An arginine on a helix of the target, a bacterial PqqD family protein, lies among the light-chain loops of an antibody Fv. Around it are aromatic side chains, with a cluster of other basic residues facing the heavy chain. The structures and binding effects described here, however plausible, are computed predictions and have not been measured.

Target sequence: MSTVMGKRVKKVSQNYMDTVMHHNPEYKWSVNEDGIVVIDVINKGIHHKIAQKFFHKPETSHISLDKHGSKLWISIDGSKTVYDILNIMSDAFPDEKKYMLNRVIAFMQTLQNNKFIYADTNKKQQ

Starting Fv: VH: QVQLVQSGAEVKKPGASVKVSCKASGYTFTDYLVNWVRQAPRQGLEWMGMIDPDDGETRYAQKFKDRVTMTRDTSTSTVYMELSSLRSEDTAVYYCARDDITDPDKGAIDYWGQGTLVTVSS VL: DIVMTQTPLSLSVTPGQPASISCRSSESLLLWGIYNYLYWYLHKPGQPPQLLIYLASKRASGVPDRFSGSGSGTDFTLKISRVEAEDVGVYYCMQKKKLPYTFGGGTKVEIK

Predicted structure:
Amino acid sequence: MSTVMGKRVKKVSQNYMDTVMHHNPEYKWSVNEDGIVVIDVINKGIHHKIAQKFFHKPETSHISLDKHGSKLWISIDGSKTVYDILNIMSDAFPDEKKYMLNRVIAFMQTLQNNKFIYADTNKKQQ
Amino acid sequence: QVQLVQSGAEVKKPGASVKVSCKASGYTFTDYLVNWVRQAPRQGLEWMGMIDPDDGETRYAQKFKDRVTMTRDTSTSTVYMELSSLRSEDTAVYYCARDDITDPDKGAIDYWGQGTLVTVSS
Amino acid sequence: DIVMTQTPLSLSVTPGQPASISCRSSESLLLWGIYNYLYWYLHKPGQPPQLLIYLASKRASGVPDRFSGSGSGTDFTLKISRVEAEDVGVYYCMQKKKLPYTFGGGTKVEIK
């Protein structure tokens, strides 16, 4: 039995699954009473403009993620590996398991490429 | 050139079973999911289920879960859909279709087989 | 299950004129705040369905630029800027946000 992560992430390094991810501190955020992540964007500086464009919300000082995005964002806590995060997401959304894993990986790579999150500075996660 | 070639038309009596094959070529068989979609006469498209050819895991629409079985043979790059306890309303064209779930910027059902007509009549 | 509602059920269009097809979902198809898992297909008689638009607005390879998709969340539109004879068929929207995948009821496009 192949692991879904192994097959569905073949184009990432062997160490990617062990990578610990961190939020970019330039994006302040909070969790509202419904468990939804709200990212604070002030219409200043390049990071805030990138966030507004990325989430298609150019007129807003606050961006609310959806239920899936909030779960993922909160799971990135500077201690959990990519593997841990994939398991958390699979457990939270079990009916979507196969394509949820690919979607989570794609979204995490997109977040990383746009500097919303970082890999740990430790090189072993390569 | 991606191709999905399905087995030929079938005529069945109510209560029988039908097994439709779908042979894939032009891509790495185990890298993509395969969906099955049908269309009854004068009806729309209806998703039946999917199979992951890598490990054989399946997901079925609730309507079909008790009567459908999807399998694959990686040595021939072929998936199969078997529908049992056939009824006249199962008369339809059955399609297999490749699912590009590994492309994060597309995620589409992009290539379809030619379709297999299954006629269920007494 | 996510219910997909298409309107109109049919269109009869003079060649060269625009056509517009609406698709509404019972739940938001938006994920992460950026991806709308909404797809448009054309099913011509005697052929398998053909992918036209993926992720609500992106044209599939080989699809003419007279086809465009728009919308987000629950309301989506397919537009054909100038209908040609080869565009005749039944158009379907489909969601891939969650299982089971579901199709709209179809919109038949004819030339009058």

Numbering runs sequentially along each chain, without an antibody scheme. Binder residues carry a VH or VL label, and unlabelled residues, such as that arginine, R103, belong to the target. The starting Fv is the first lead.

The first candidate carries VL L31K in CDR-L1, where the leucine rests against target H68 and R103. Its predicted association with the target is strongly disfavored relative to the current lead. No reliable pose emerges, so the new contacts are unknown, but a positive charge replacing a nonpolar group beside R103 is a likely cause. The change is dropped.

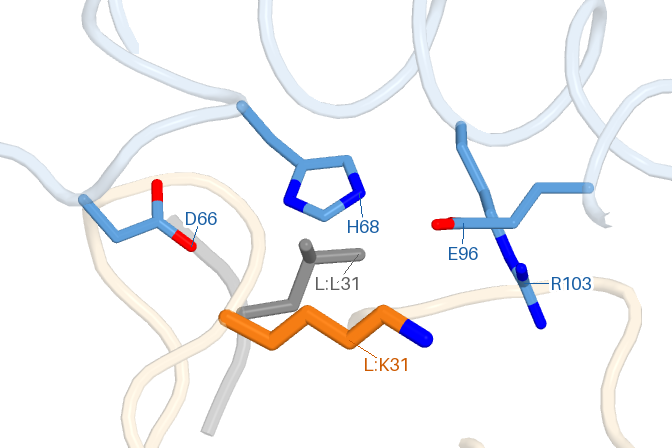
VL L31K near target D66, H68, E96 and R103, with the old side chain gray, the new one orange and target residues blue. The close-ups each come from a single predicted structure, whose polar contacts are dashed; the discussion ignores those that don't recur across predictions.

Two changes come next: VH L33D in CDR-H1, where the leucine grazes R8, and VH D52E in CDR-H2, where the aspartate forms salt bridges with R8 and K98. The computed outcome for binding is essentially no change, and the lead stays. VH D33 pairs with R8 and VH E52 keeps the existing bridges, but neighboring CDR-H2 contacts with K7, K98 and D95 are lost. The gains and losses may cancel.

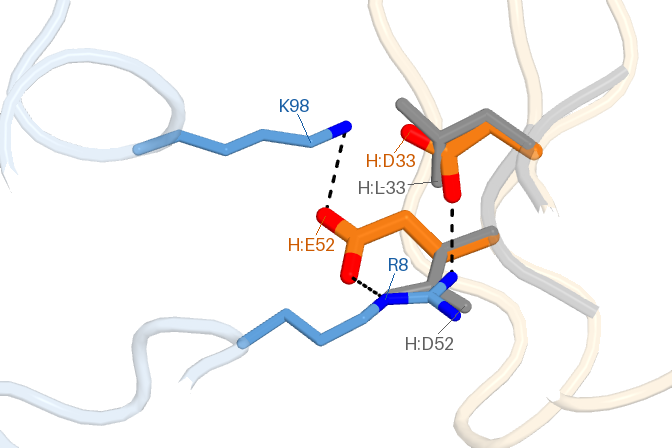
VH L33D and VH D52E with target R8 and K98, the old binder overlaid on the new pose.

VH T102E alters a CDR-H3 residue that skims R8 and K11, while VL K97D alters a CDR-L3 residue whose backbone hydrogen-bonds to R103. Swapping in both is expected to leave the Fv a weaker binder, so neither is kept. The complex cannot be placed with confidence, which leaves the cause open. Adding acids near a basic surface is apparently not enough.

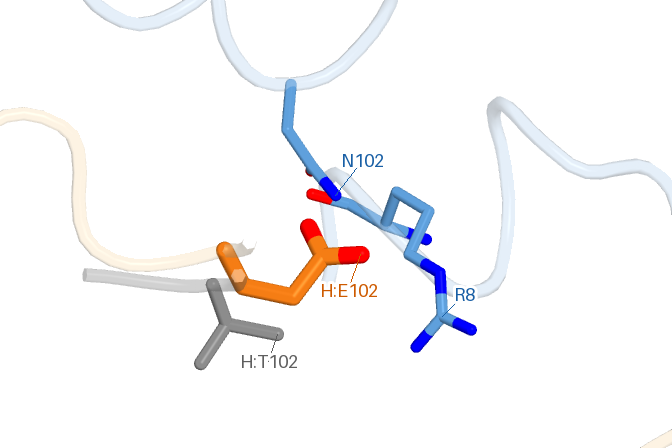
VH T102E near target R8 and N102, with the variant overlaid on the earlier pose.

VL W32F changes a CDR-L1 tryptophan that lies against H68, G69, L72, M89, M100, R103, V104 and F107. Benchmarked against the current lead, this candidate ranks higher for predicted binding and replaces it. Phenylalanine gives up L72, M89 and M100 but keeps the rest, along with a backbone hydrogen bond to D66, and VL Y35 now meets F107. The smaller ring may sit more comfortably in this hollow, even though it touches less.

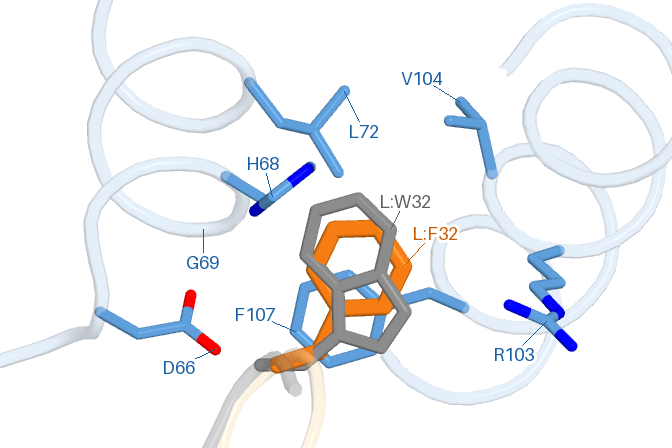
VL W32F among target D66, H68, G69, L72, R103, V104 and F107.

VL Y37E replaces a CDR-L1 tyrosine that leans on R103 and hydrogen-bonds to it, and VL K96D replaces a CDR-L3 lysine whose backbone bonds to the same arginine. The pair seems to leave modelled affinity intact and is not adopted. VL E37 makes a salt bridge with R103, while VL D96 loses its bond and only brushes Y99. The backbones of VH P104 and VH K106 now engage R103, so new polar contacts may offset the missing ring.

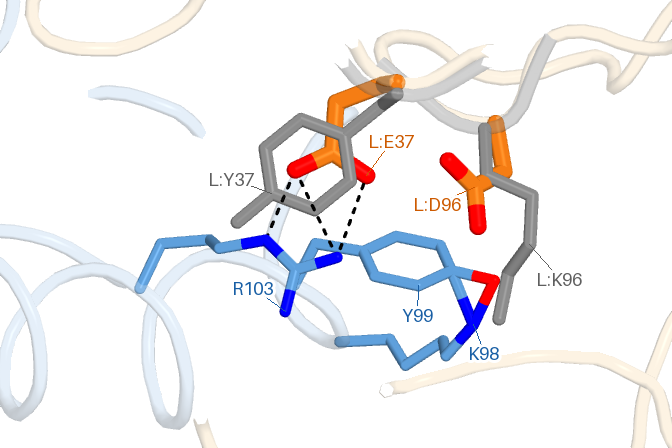
VL Y37E and VL K96D with target K98, Y99 and R103, the old binder overlaid on the new pose.

Another candidate revisits that tyrosine with VL Y37Q and adds VL I34L, at a CDR-L1 isoleucine touching F54, F55 and F107. Its computed association is disfavored relative to the current lead, which stands. The leucine touches F107 and T110 but neither F54 nor F55. Glutamine hydrogen-bonds to R103 without lying against it, and VL K97 loses its bond there. Offering R103 neither a ring nor a charge may be the cost, although the leucine could also be responsible.

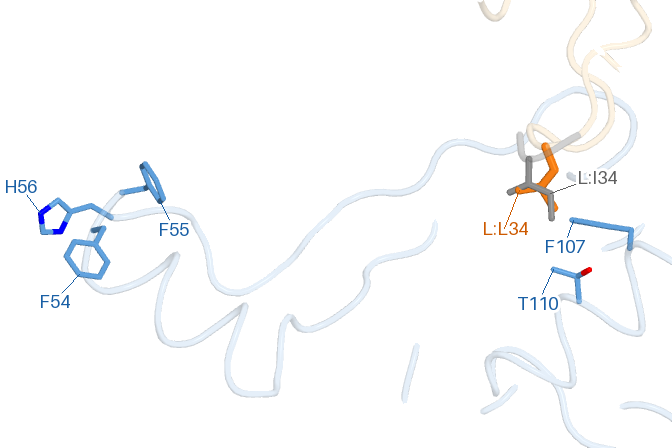
VL I34L beside target F54, F55, H56, F107 and T110.

VH G107E, at a CDR-H3 glycine with no lasting target contact, comes with VL K96I, at the lysine whose backbone bonds to R103. The predicted outcome for binding is an improvement, and both changes enter the lead. The glutamate forms a salt bridge with R103, and the isoleucine preserves the backbone bond. Elsewhere, VH R59 gains a salt bridge with D95, while CDR-L1 loses some contact with F54 and F107. Pairing the arginine's charge is an attractive explanation, but this candidate alone cannot separate the two changes.

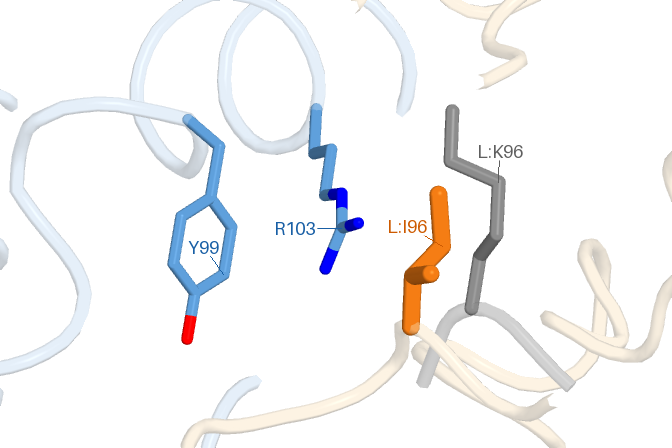
VL K96I near target Y99 and R103.

VL Y37F and VL Y101F each remove a hydroxyl, the first from the tyrosine bonded to R103 and the second from a CDR-L3 tyrosine that scarcely reaches Y99. Swapping them in is predicted to make the Fv a stronger binder, and both are carried forward. VL F37 still lies against R103, and VL F101 settles on Y99. VH L33 and VH D99 also close around Y99, the latter with a hydrogen bond, as VL L99 leaves it. A snugger enclosure of this target tyrosine may explain the pair's advantage.

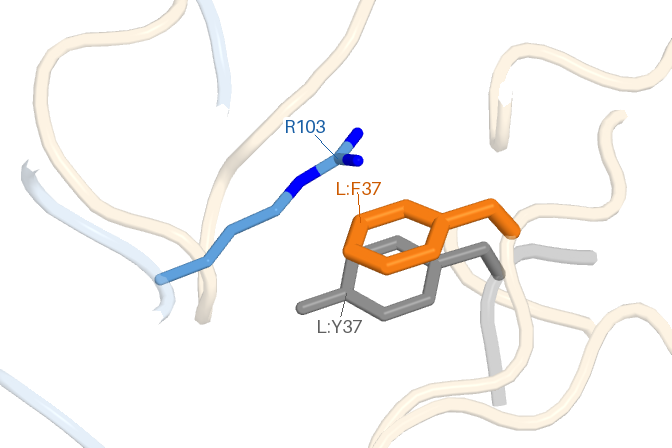
VL Y37F beside target R103.

VH E57R reverses the charge of a CDR-H2 glutamate that bridges to K97 and K98, and VH T102S trims a threonine now just touching N102. Against the current lead, this variant ranks lower for computed binding and is set aside. The arginine finds no stable partner, and the serine makes only glancing contacts. Losing salt bridges and bringing a positive charge toward lysines is the likeliest reason, though neither change is tested alone.

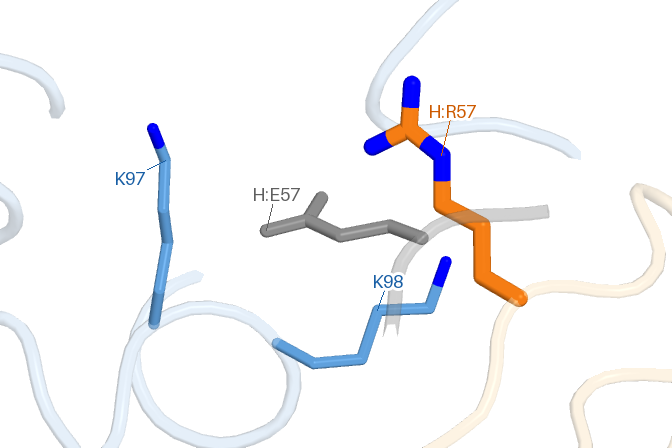
VH E57R with target K97 and K98.

VH I101N replaces a CDR-H3 isoleucine that rests on Y99 and bonds to N102 through its backbone, while VL F32Q replaces the ring lodged among H68, G69, R103, V104 and F107. Together they seem to diminish predicted affinity sharply, and both are discarded. Asparagine still touches Y99 and now bonds to the backbone of K98. Glutamine retains only F107 and the backbone bond to D66. Vacating most of the hollow probably hurts, but lost contacts with N102, D95 and E96 may contribute.

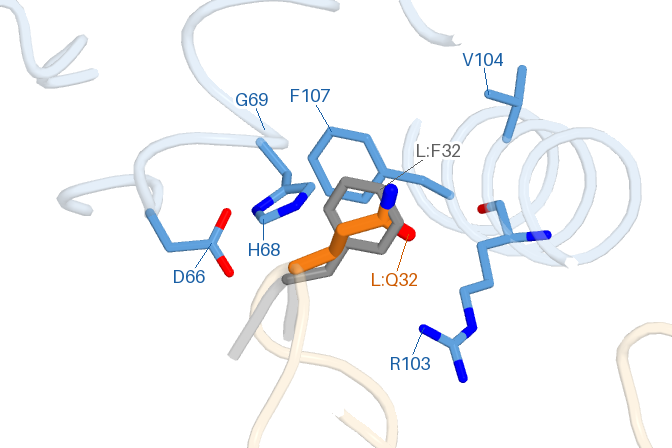
VL F32Q among target D66, H68, G69, R103, V104 and F107.

VH E107G, made alone, returns the glutamate that pairs with R103 to glycine. Modelled association is strongly disfavored relative to the current lead, so the glutamate stays. Glycine holds no contact, VH R59 loses P94 and D95, and renewed CDR-L1 contacts with F54, F55 and F107 do not compensate. This isolates VH E107 as important in the lead, most likely through its salt bridge.

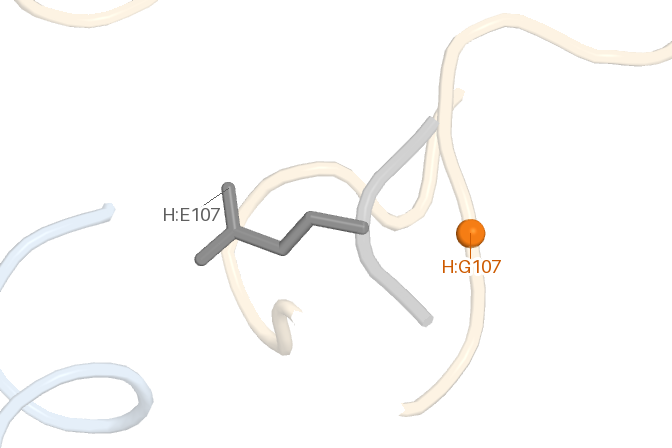
VH E107G, with the old binder overlaid on the new pose and no target residue near enough to draw.

The next change is VH P104V, at a CDR-H3 proline lying against N102, R103 and A106. The expected outcome for binding is no real change, and the lead keeps its proline. Valine still covers R103 and A106, suggesting that a compact nonpolar side chain serves here without proline's ring.

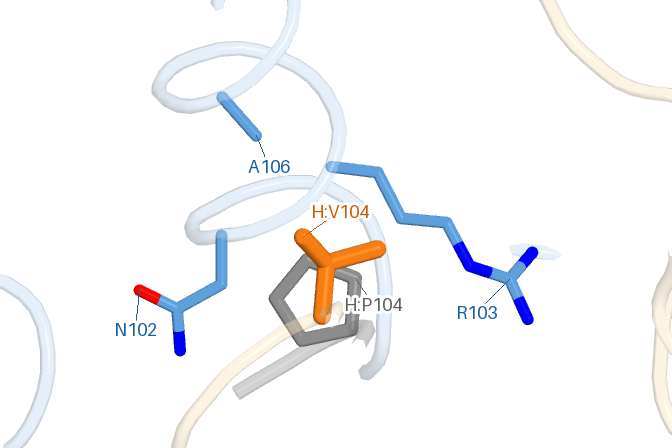
VH P104V beside target N102, R103 and A106.

VH D54Y replaces a CDR-H2 aspartate that forms a salt bridge with K7, and VL I96T changes the side chain behind a backbone bond to R103. Swapping in the pair is predicted to leave an about equally good binder, so the lead holds. Tyrosine lies against K7 without the charge pairing, and threonine keeps the backbone bond. Neither the K7 bridge nor the isoleucine side chain appears essential.

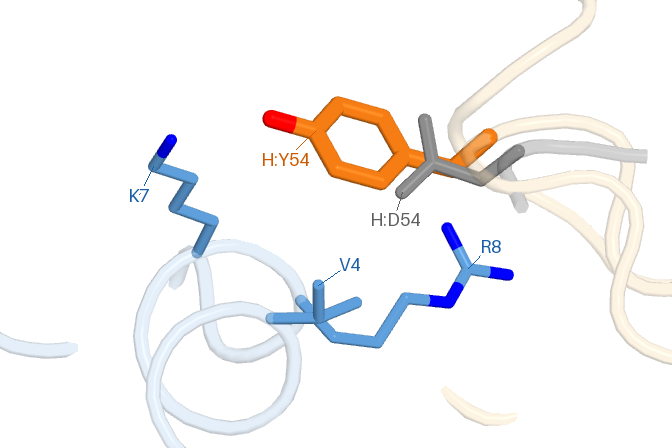
VH D54Y near target V4, K7 and R8.

VH D103E lengthens a CDR-H3 residue with no regular partner, while VL L99H alters a CDR-L3 leucine that touches D95 and shares a backbone hydrogen bond with it. This candidate ranks level with the current lead for modelled binding and is not adopted. The glutamate only grazes N102. Histidine keeps the backbone bond and adds packing and a hydrogen bond with Y99, but VH D99 no longer presses on that ring, and contacts with R8 and V104 are lost. The exchange seems roughly even.

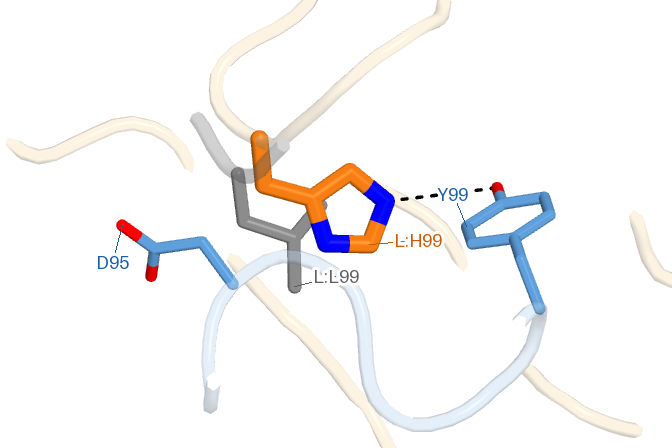
VL L99H with target D95 and Y99.

VH D99W replaces the CDR-H3 aspartate hydrogen-bonded to Y99, and VL L31S shortens the leucine resting on H68 and R103. The combination seems to diminish computed affinity, and neither change is kept. Tryptophan touches Y99 without the hydrogen bond, VH L33 loses that ring, and serine merely brushes D66. Either change could be responsible, though the earlier lysine at VL 31 also suggests that leucine suits that spot.

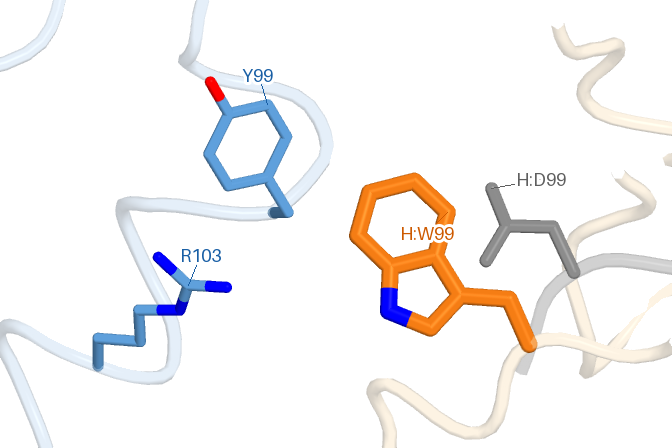
VH D99W near target Y99 and R103.

The best design overall carries VH G107E with VL W32F, VL Y37F, VL K96I and VL Y101F. It has a confidently modelled interface and ranks far above the start for predicted binding.

Final Fv: VH: QVQLVQSGAEVKKPGASVKVSCKASGYTFTDYLVNWVRQAPRQGLEWMGMIDPDDGETRYAQKFKDRVTMTRDTSTSTVYMELSSLRSEDTAVYYCARDDITDPDKEAIDYWGQGTLVTVSS VL: DIVMTQTPLSLSVTPGQPASISCRSSESLLLFGIYNFLYWYLHKPGQPPQLLIYLASKRASGVPDRFSGSGSGTDFTLKISRVEAEDVGVYYCMQIKKLPFTFGGGTKVEIK

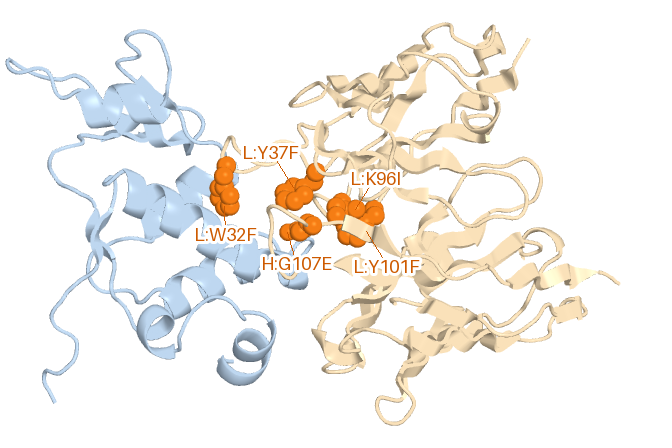
The final complex, with the target pale blue, the binder pale orange and side chains that differ from the start as orange spheres.

The predictions favor a binder that surrounds target R103 with an acid at VH 107, a leucine at VL 31, a ring at VL 37 and backbone hydrogen bonds from CDR-L3. In the neighboring hollow, they prefer phenylalanine to tryptophan at VL 32. Around target Y99, they favor nonpolar contact from VL F101, VH L33 and VH I101, with a hydrogen bond from VH D99. Facing target K97 and K98, they favor an acidic CDR-H2. VH 54, VH 104 and VL 96 appear more forgiving.

The clearest things to avoid are a lysine at VL 31 and loss of the acid at VH 107. Paired changes also caution, less firmly, against polar replacements at VL 31 or VL 32, a positive charge at VH 57 and bulk at VH 99. Added acids are not favored everywhere on this basic site, and seem to pay only when they reach a partner while preserving the key contacts around it.